Designing an antibody against a Bacillus transcriptional regulator

The target was a transcriptional regulator from the Bacillus subtilis group, possibly a single domain of it. The site was largely helical, with a few strand and loop residues. The binder was an antibody Fv.

The target sequence: MSKKTFKIKVKKEVFLRYIGERNLSLNQLSDQLGVAPSTTCRILKRDIDPGALFIAHAISTLNMPFEELFYIESLSN

The starting design: VH: QVQLVESGGGLVQPGGSLRLSCAASGFTFSSYDMSWVRQAPGKGLEWVSAIDPGSSNTYYADSVKGRFTISRDNSKNTLYLQMNSLRAEDTAVYYCAREILDPNALWIFDVWGQGTLVTVSS VL: QSALTQPASVSGSPGQSITISCTGTSSFIINSDFLSWYQQHPGKAPKLMIYGASNRPSGVSNRFSGSKSGNTASLTISGLQAGDEADYYCSSLGNSGLTIVFGTGTKVEIK

A model of the two together, with the target as the first chain:
Amino acid sequence: MSKKTFKIKVKKEVFLRYIGERNLSLNQLSDQLGVAPSTTCRILKRDIDPGALFIAHAISTLNMPFEELFYIESLSN
Amino acid sequence: QVQLVESGGGLVQPGGSLRLSCAASGFTFSSYDMSWVRQAPGKGLEWVSAIDPGSSNTYYADSVKGRFTISRDNSKNTLYLQMNSLRAEDTAVYYCAREILDPNALWIFDVWGQGTLVTVSS
Amino acid sequence: QSALTQPASVSGSPGQSITISCTGTSSFIINSDFLSWYQQHPGKAPKLMIYGASNRPSGVSNRFSGSKSGNTASLTISGLQAGDEADYYCSSLGNSGLTIVFGTGTKVEIK
Repeated sequence: MSKKTFKIKVKKEVFLRYIGERNLSLNQLSDQLGVAPSTTCRILKRDIDPGALFIAHAISTLNMPFEELFYIESLSN
Repeated sequence: QVQLVESGGGLVQPGGSLRLSCAASGFTFSSYDMSWVRQAPGKGLEWVSAIDPGSSNTYYADSVKGRFTISRDNSKNTLYLQMNSLRAEDTAVYYCAREILDPNALWIFDVWGQGTLVTVSS
Repeated sequence: QSALTQPASVSGSPGQSITISCTGTSSFIINSDFLSWYQQHPGKAPKLMIYGASNRPSGVSNRFSGSKSGNTASLTISGLQAGDEADYYCSSLGNSGLTIVFGTGTKVEIK
């Protein structure tokens, strides 16, 4: 039986669509989410897993459920 | 010196397959998003496909979705494009492009290769 | 289908300034963070000239400047020189967020 690791991943296309439809800058999205400007870019650009703060703020601020913005990835060894 | 060199272009019949390679040097390849952009003879630029540094996400133009597969091997500093079910309209110079590493910008290409010609003709 | 429209050509005399426009359709909104401009000489690869609407990469002459007003982006070339004869393309993220779109291209001619 392989070891399982679970990570929360961002549905990039949902966030990119949100930005495009509303003509937002990355800084404006960061302001809406209440996070530092670089945090949003790192998560969307650098394949960095979101932290709990980013997740909570995204769900609450965008008024979208977890499963619309994020997914759980299962990693096996 | 930062460099991208494409290879693998050539003449192929409709319905055929071809695999393009892009060799990267002079930078940390594994840190960058990469794209393929093509240009039909005498025509404008058309974005084809993109892949993030860890290959977690791949993106395709509608015109190639289901026929082309982008991939990368970070241990070999190489980007690939597998092209299947080729059509006459796929005839173009194919460029490898590196996305700029600006934290406030996405999908903006600061380094380009010189391209490789793919001709799809009977 | 191109959602970014550019004039087919723009011409000017040496030393003058010219402006190339890039306009999104009513269904395509240009976002500065994803906006870029490329120069391409015949038979050569494209070169990034401006990104993020107005940022200039290292090594690009300050004769090149960019701006955006509403849904129209502009590239301005001042002090026009023979070496500026090339095709110019704007680019932006598609409204779906999953694709990248290049403009129709503009040929700059020195007359």

Every structure and outcome here was computed, and none was measured. Binder residues carry H: or L: for the heavy or light chain, numbered sequentially along each; unprefixed residues belong to the target. Each round was compared with the reference, the best design up to then.

We began with arginine in place of H:Asn57 and L:Ile29, aspartate in place of H:Leu101, and leucine in place of L:Asp33. This variant's predicted binding outperformed the start, and it became the reference. Two previously idle heavy-chain positions formed salt bridges, H:Arg57 with Glu13 and H:Asp101 with Arg46, while L:Arg29 only grazed the target. L:Leu33 gave up the aspartate's hydrogen bond to the Leu26 backbone and packed against Ile19 and Leu26. Matching charges and covering hydrophobic surface plausibly both helped.

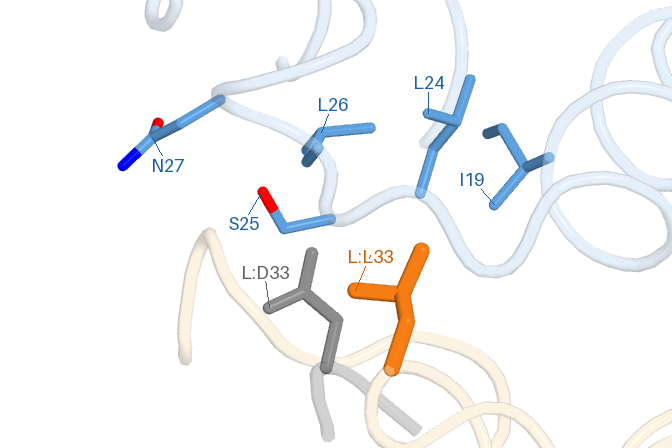
Leucine in place of L:Asp33 near Ile19 and Leu26, with the old side chain gray, the new one orange and target residues blue. Each close-up shows one of several predicted models, with close polar atoms joined by dashes; the discussion ignores those that don't recur across predictions.

Next came lysine in place of H:Ser56, tyrosine in place of H:Arg57 and L:Gly97, and methionine in place of L:Leu93. With these, the modelled association seemed to deteriorate sharply, and no reliable pose emerged. The original residues had supplied a hydrogen bond to Asp47, the Glu13 bridge and packing on Leu16, so several losses were possible.

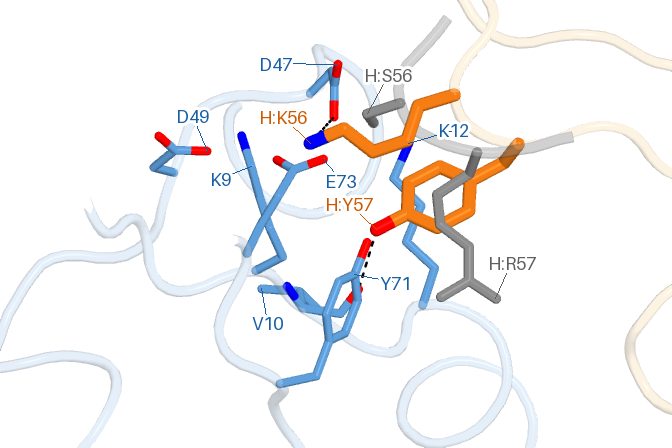
Tyrosine in place of H:Arg57 and lysine in place of H:Ser56, near Lys9, Lys12 and Asp47.

Round three put isoleucine in place of H:Pro53, tyrosine in place of H:Ser56, histidine in place of H:Tyr59 and asparagine in place of H:Asp101. The variant was predicted to be less able to bind, and its placement was uncertain. It removed the proline and serine that met Asp47, along with the charge paired with Arg46.

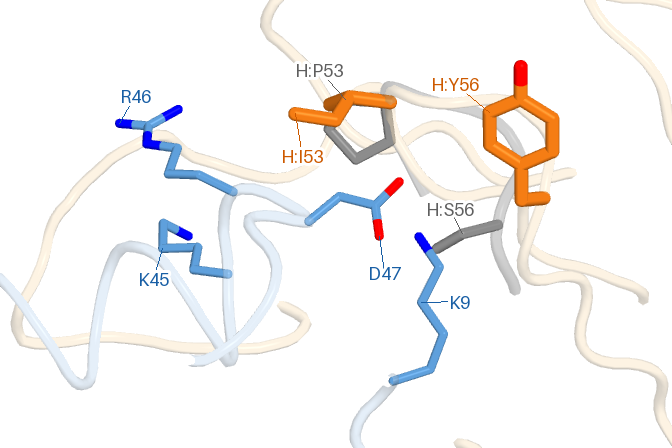
Tyrosine in place of H:Ser56 and isoleucine in place of H:Pro53, overlaid on the earlier pose near Arg46 and Asp47.

Introduced alone, serine in place of L:Gly97 gave a predicted affinity that was severely compromised, with no trustworthy pose. This CDR-L3 glycine had only brushed Glu13, Leu16 and Arg17. Perhaps the loop needed its small size or backbone freedom.

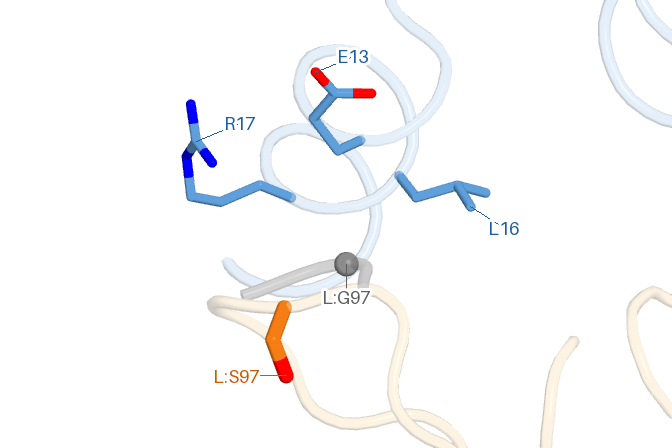
Serine in place of L:Gly97, beside Glu13, Leu16 and Arg17.

For threonine in place of H:Ile100, glycine in place of L:Asn31 and asparagine in place of L:Ser32, predicted binding was higher, and all three were carried forward. L:Gly31 surrendered hydrogen bonds to the Ile19 and Leu24 backbones, but L:Asn32 now packed against Asn23 and bonded to it through backbone. H:Thr100 kept the backbone bond to Lys45. Elsewhere H:Arg57 reached the Val10 backbone and the Arg46 bridge lapsed, leaving the source of the gain unclear.

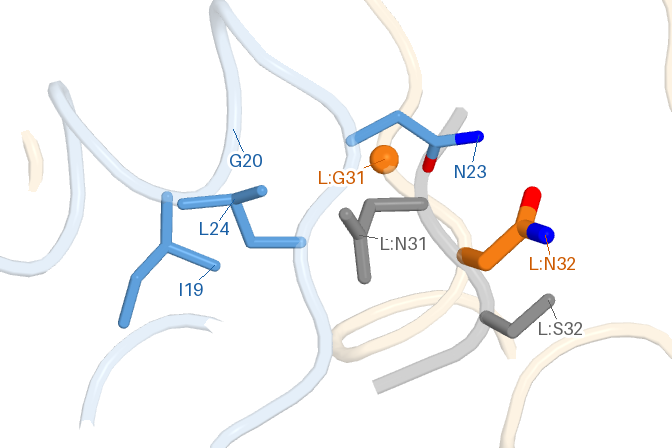
Glycine in place of L:Asn31 and asparagine in place of L:Ser32, near Ile19, Asn23 and Leu24.

We then tried tryptophan in place of H:Thr100 and arginine in place of L:Asn32. Modelled binding underperformed the reference. Both kept their backbone bonds, but the packing on Asn23 disappeared, as did the backbone bond from H:Asp102 to Lys45. Those losses may have outweighed the returning Arg46 bridge.

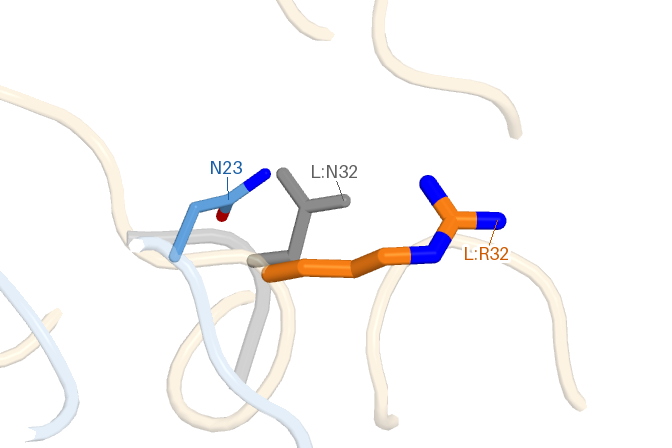
Arginine in place of L:Asn32, next to Asn23.

With tyrosine in place of H:Ser31, aspartate in place of L:Asn32, tryptophan in place of L:Phe34 and lysine in place of L:Gly97, the computed association seemed to weaken. The first three added contacts with Arg46, Asn23 and Gly20, respectively. However, L:Lys97 found no steady partner, L:Ser96 lost its backbone bond to Arg17, and L:Arg29 lost its packing on Glu21. Replacing the glycine was a likely culprit, although a pose survived this time.

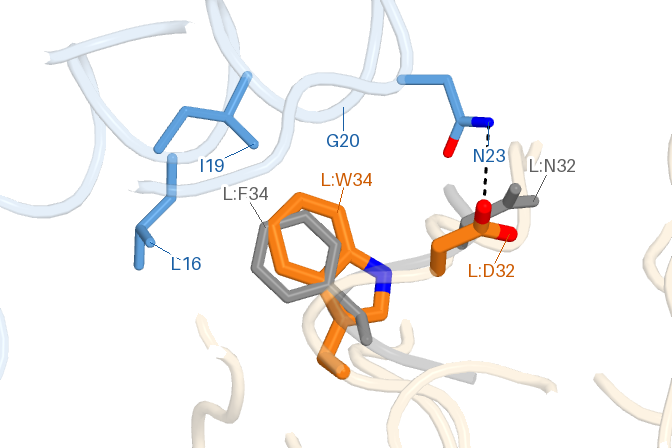
Tryptophan in place of L:Phe34 and aspartate in place of L:Asn32, near Leu16, Ile19, Gly20 and Asn23.

Serine in place of H:Gly54, together with arginine in place of H:Leu106, was predicted to leave the binder much less able to bind, and no dependable pose was found. The glycine had made a backbone bond to Asp47, and the leucine had rested against Lys45. Arginine there would bring like charges together, which may have contributed.

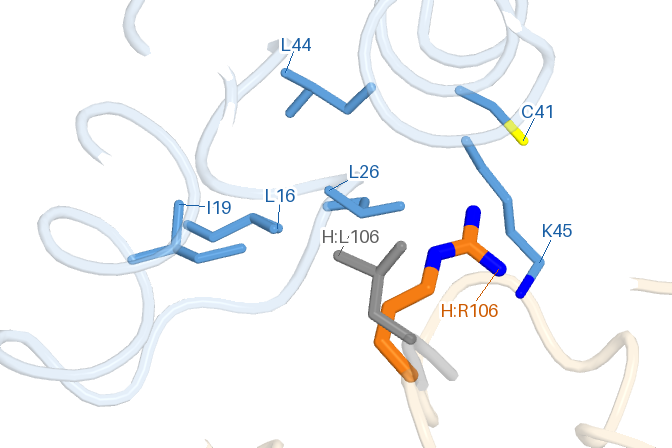
Arginine in place of H:Leu106, near Leu26, Leu44 and Lys45.

Round nine introduced glutamine in place of H:Asn104, lysine in place of L:Leu33 and tyrosine in place of L:Phe34. Predicted affinity was badly compromised, and the pose was unresolved. The asparagine had merely skimmed Asn27, whereas the light-chain pair had covered Leu16, Ile19 and Leu26. A charge and a hydroxyl probably suited that greasy patch poorly.

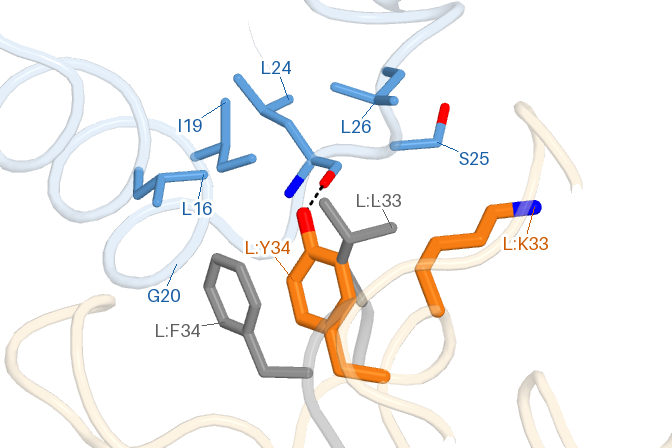
Tyrosine in place of L:Phe34 and lysine in place of L:Leu33, near Leu16, Ile19 and Leu26.

For phenylalanine in place of H:Asp101, arginine in place of H:Pro103 and L:Ser96, and asparagine in place of H:Ala105, computed binding was far lower, with no convincing placement. The three CDR-H3 residues had all lain by Lys45, the alanine bonding through its backbone, while the serine had held Arg17. Bulkier side chains may have disturbed either loop.

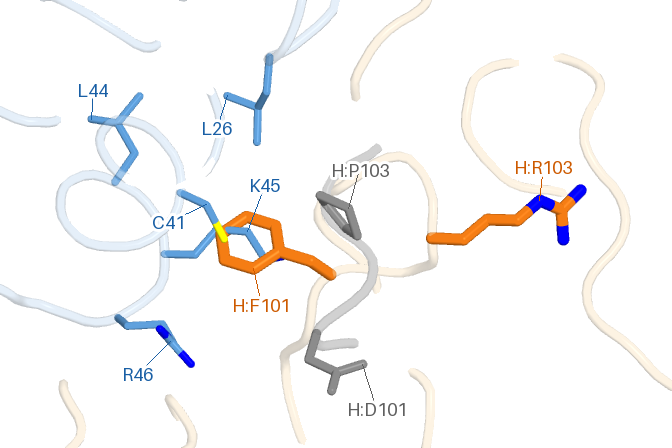
Phenylalanine in place of H:Asp101 and arginine in place of H:Pro103, overlaid on the earlier pose near Lys45 and Arg46.

The next variant had tryptophan in place of H:Asp33, histidine in place of H:Ser56, aspartate in place of H:Glu99 and isoleucine in place of L:Leu33. Its predicted binding fell far short of the reference. The tryptophan packed on Lys12 and Lys45, and the histidine reached Lys9. But the shorter H:Asp99 lost the salt bridge to Lys45, and L:Ile33 lost Ile19. Added contacts apparently could not replace those two.

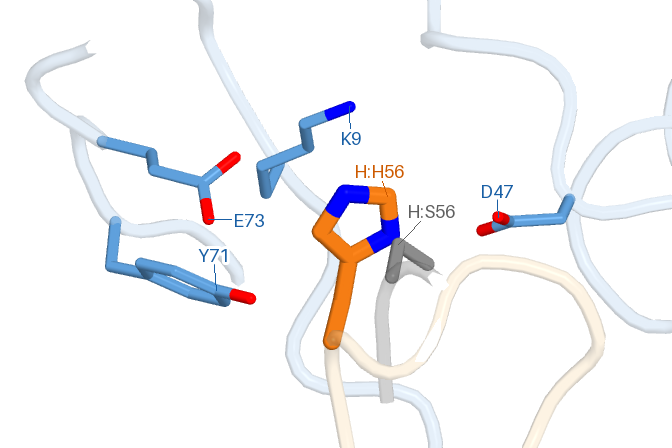
Histidine in place of H:Ser56, near Lys9 and Asp47.

With alanine in place of L:Gly97 as the only substitution, the modelled association seemed to deteriorate greatly, and no credible pose remained. Even a methyl group beside Glu13 and Arg17 was costly, suggesting that serine's hydroxyl had not been the main trouble.

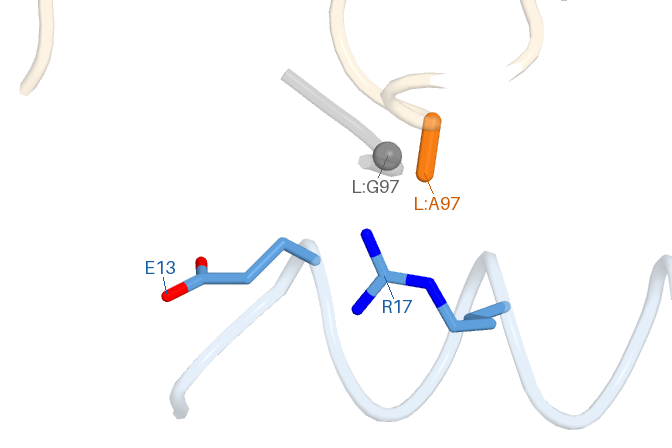
Alanine in place of L:Gly97, beside Glu13 and Arg17.

We next combined glutamine in place of H:Leu106, tyrosine in place of L:Gly31, lysine in place of L:Asn32 and arginine in place of L:Gly97. The binder was expected to be far less able to bind, and could not be placed with confidence. Contacts with Lys45 and Asn23 were at stake, though losing L:Gly97 might alone have sufficed.

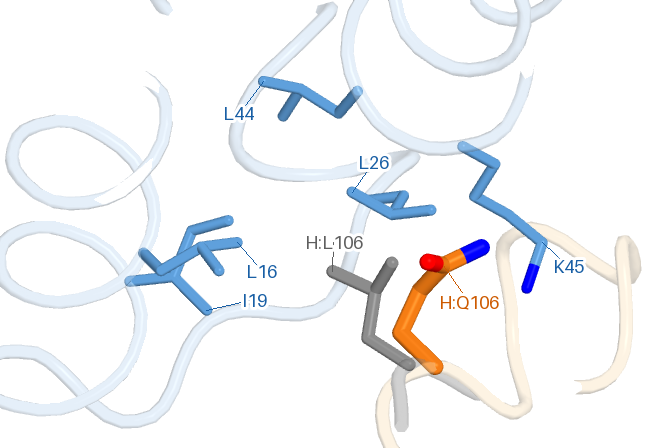
Glutamine in place of H:Leu106, overlaid on the earlier pose near Leu26 and Lys45.

Introduced together, lysine in place of H:Pro103 and asparagine in place of L:Ser96 gave an improved predicted affinity, making this the reference. The lysine lightly touched Leu26 and Lys45, as proline had, and also Asn27. The asparagine kept the backbone bond to Arg17. Such similar contacts did not explain the gain.

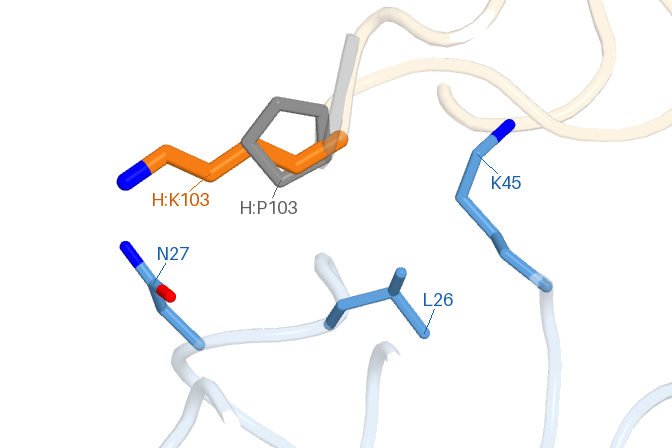
Lysine in place of H:Pro103, near Leu26, Asn27 and Lys45.

For threonine in place of H:Asp33, computed binding was higher, and the substitution was kept. The aspartate had been bridging to Lys12, whereas threonine only grazed Lys45. Meanwhile H:Ser56 gained a hydrogen bond to Lys9, and H:Arg57 traded Val10 and Asp47 for a salt bridge with Glu13. The benefit may therefore have come indirectly, through CDR-H2.

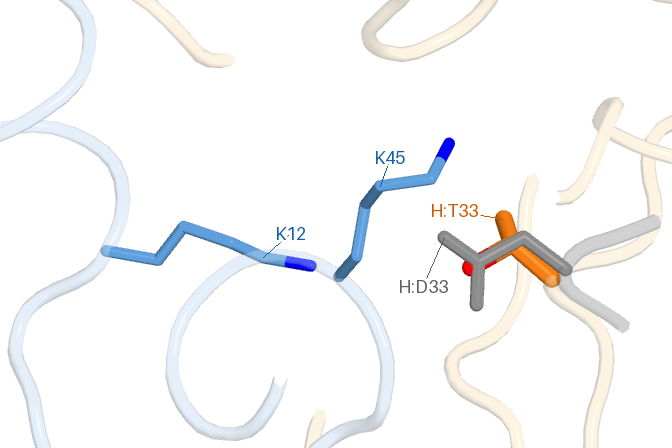
Threonine in place of H:Asp33, near Lys12 and Lys45.

Then came arginine in place of H:Ser55 and tyrosine in place of L:Thr99. This variant's modelled binding underperformed the reference. The serine had just reached Asp47, and neither newcomer made steady contact. H:Asp101 gained a backbone bond to Arg46, but the bonds to Lys9 and Arg17 were lost, suggesting an indirect disturbance.

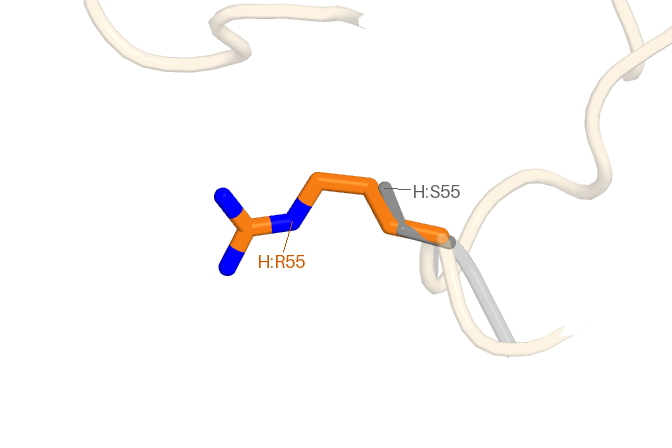
Arginine in place of H:Ser55, with no target residue close enough to draw.

With alanine in place of H:Ser31, asparagine in place of L:Gly31 and aspartate in place of L:Leu33, the predicted association seemed to deteriorate markedly. Alanine lost the serine's hydrogen bond to Arg46. The two restored starting residues regained their bonds to the target backbone, but the leucine's packing and the hold of L:Asn32 on Asn23 vanished. Those polar bonds appeared to be a poor exchange.

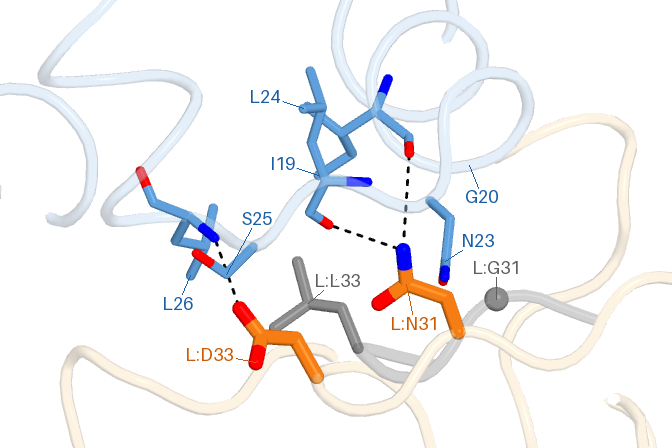
Aspartate in place of L:Leu33 and asparagine in place of L:Gly31, near Ile19, Asn23 and Leu26.

Arginine in place of H:Ser55, paired with serine in place of L:Asn96, was predicted to leave the binder about as able to bind, so the reference stood. The arginine again found no partner, and serine preserved the Arg17 bond. H:Arg57 switched from Glu13 to Val10, Lys12 and Asp47, perhaps offsetting the Asp47 contacts lost by H:Pro53 and H:Gly54. This hinted that the tyrosine had caused the decline in round sixteen.

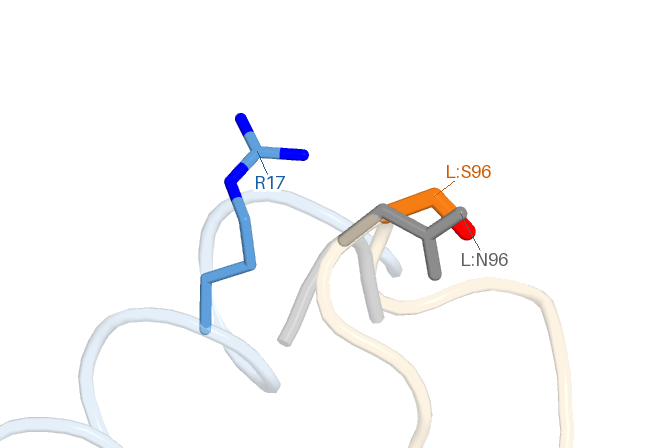
Serine in place of L:Asn96, next to Arg17.

The best design came from round fifteen and included the substitutions of rounds one, five and fourteen. Its predicted binding was far better than the start's, with a confidently modelled interface.

Its sequence: VH: QVQLVESGGGLVQPGGSLRLSCAASGFTFSSYTMSWVRQAPGKGLEWVSAIDPGSSRTYYADSVKGRFTISRDNSKNTLYLQMNSLRAEDTAVYYCARETDDKNALWIFDVWGQGTLVTVSS VL: QSALTQPASVSGSPGQSITISCTGTSSFRIGNLFLSWYQQHPGKAPKLMIYGASNRPSGVSNRFSGSKSGNTASLTISGLQAGDEADYYCSSLGNNGLTIVFGTGTKVEIK

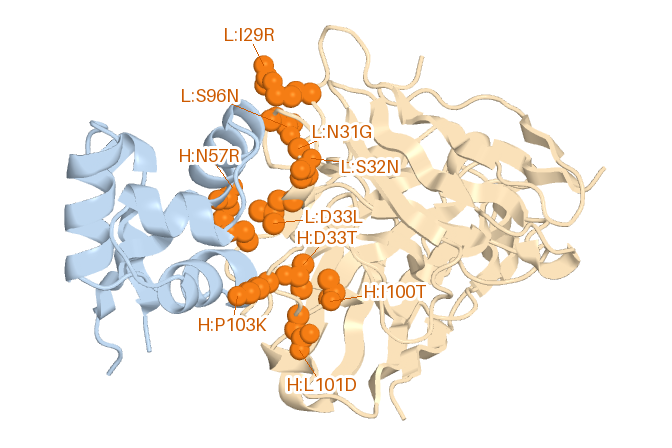
The whole final complex, with the target pale blue, the binder pale orange and side chains that differ from the start as orange spheres.

So what did this target want? The predictions favored surrounding Lys45 with a full-length glutamate at H:99, a leucine at H:106 and backbone bonds from H:Thr100, H:Asp102 and H:Ala105. They favored hydrophobic cover for Leu16, Ile19 and Leu26, supplied by L:Leu33, L:Phe34 and L:Leu93. At the polar edges, they favored compact CDR-H2 residues by Asp47, H:Arg57 within reach of Glu13, H:Ser31 by Arg46 and L:Asn32 on Asn23, though these preferences came from combined substitutions.

Single substitutions gave the firmest evidence: glycine at L:97, and threonine over aspartate at H:33. The predictions argued against any side chain at L:97, charge against the hydrophobic patch, and added bulk that made new contacts at the expense of these anchors.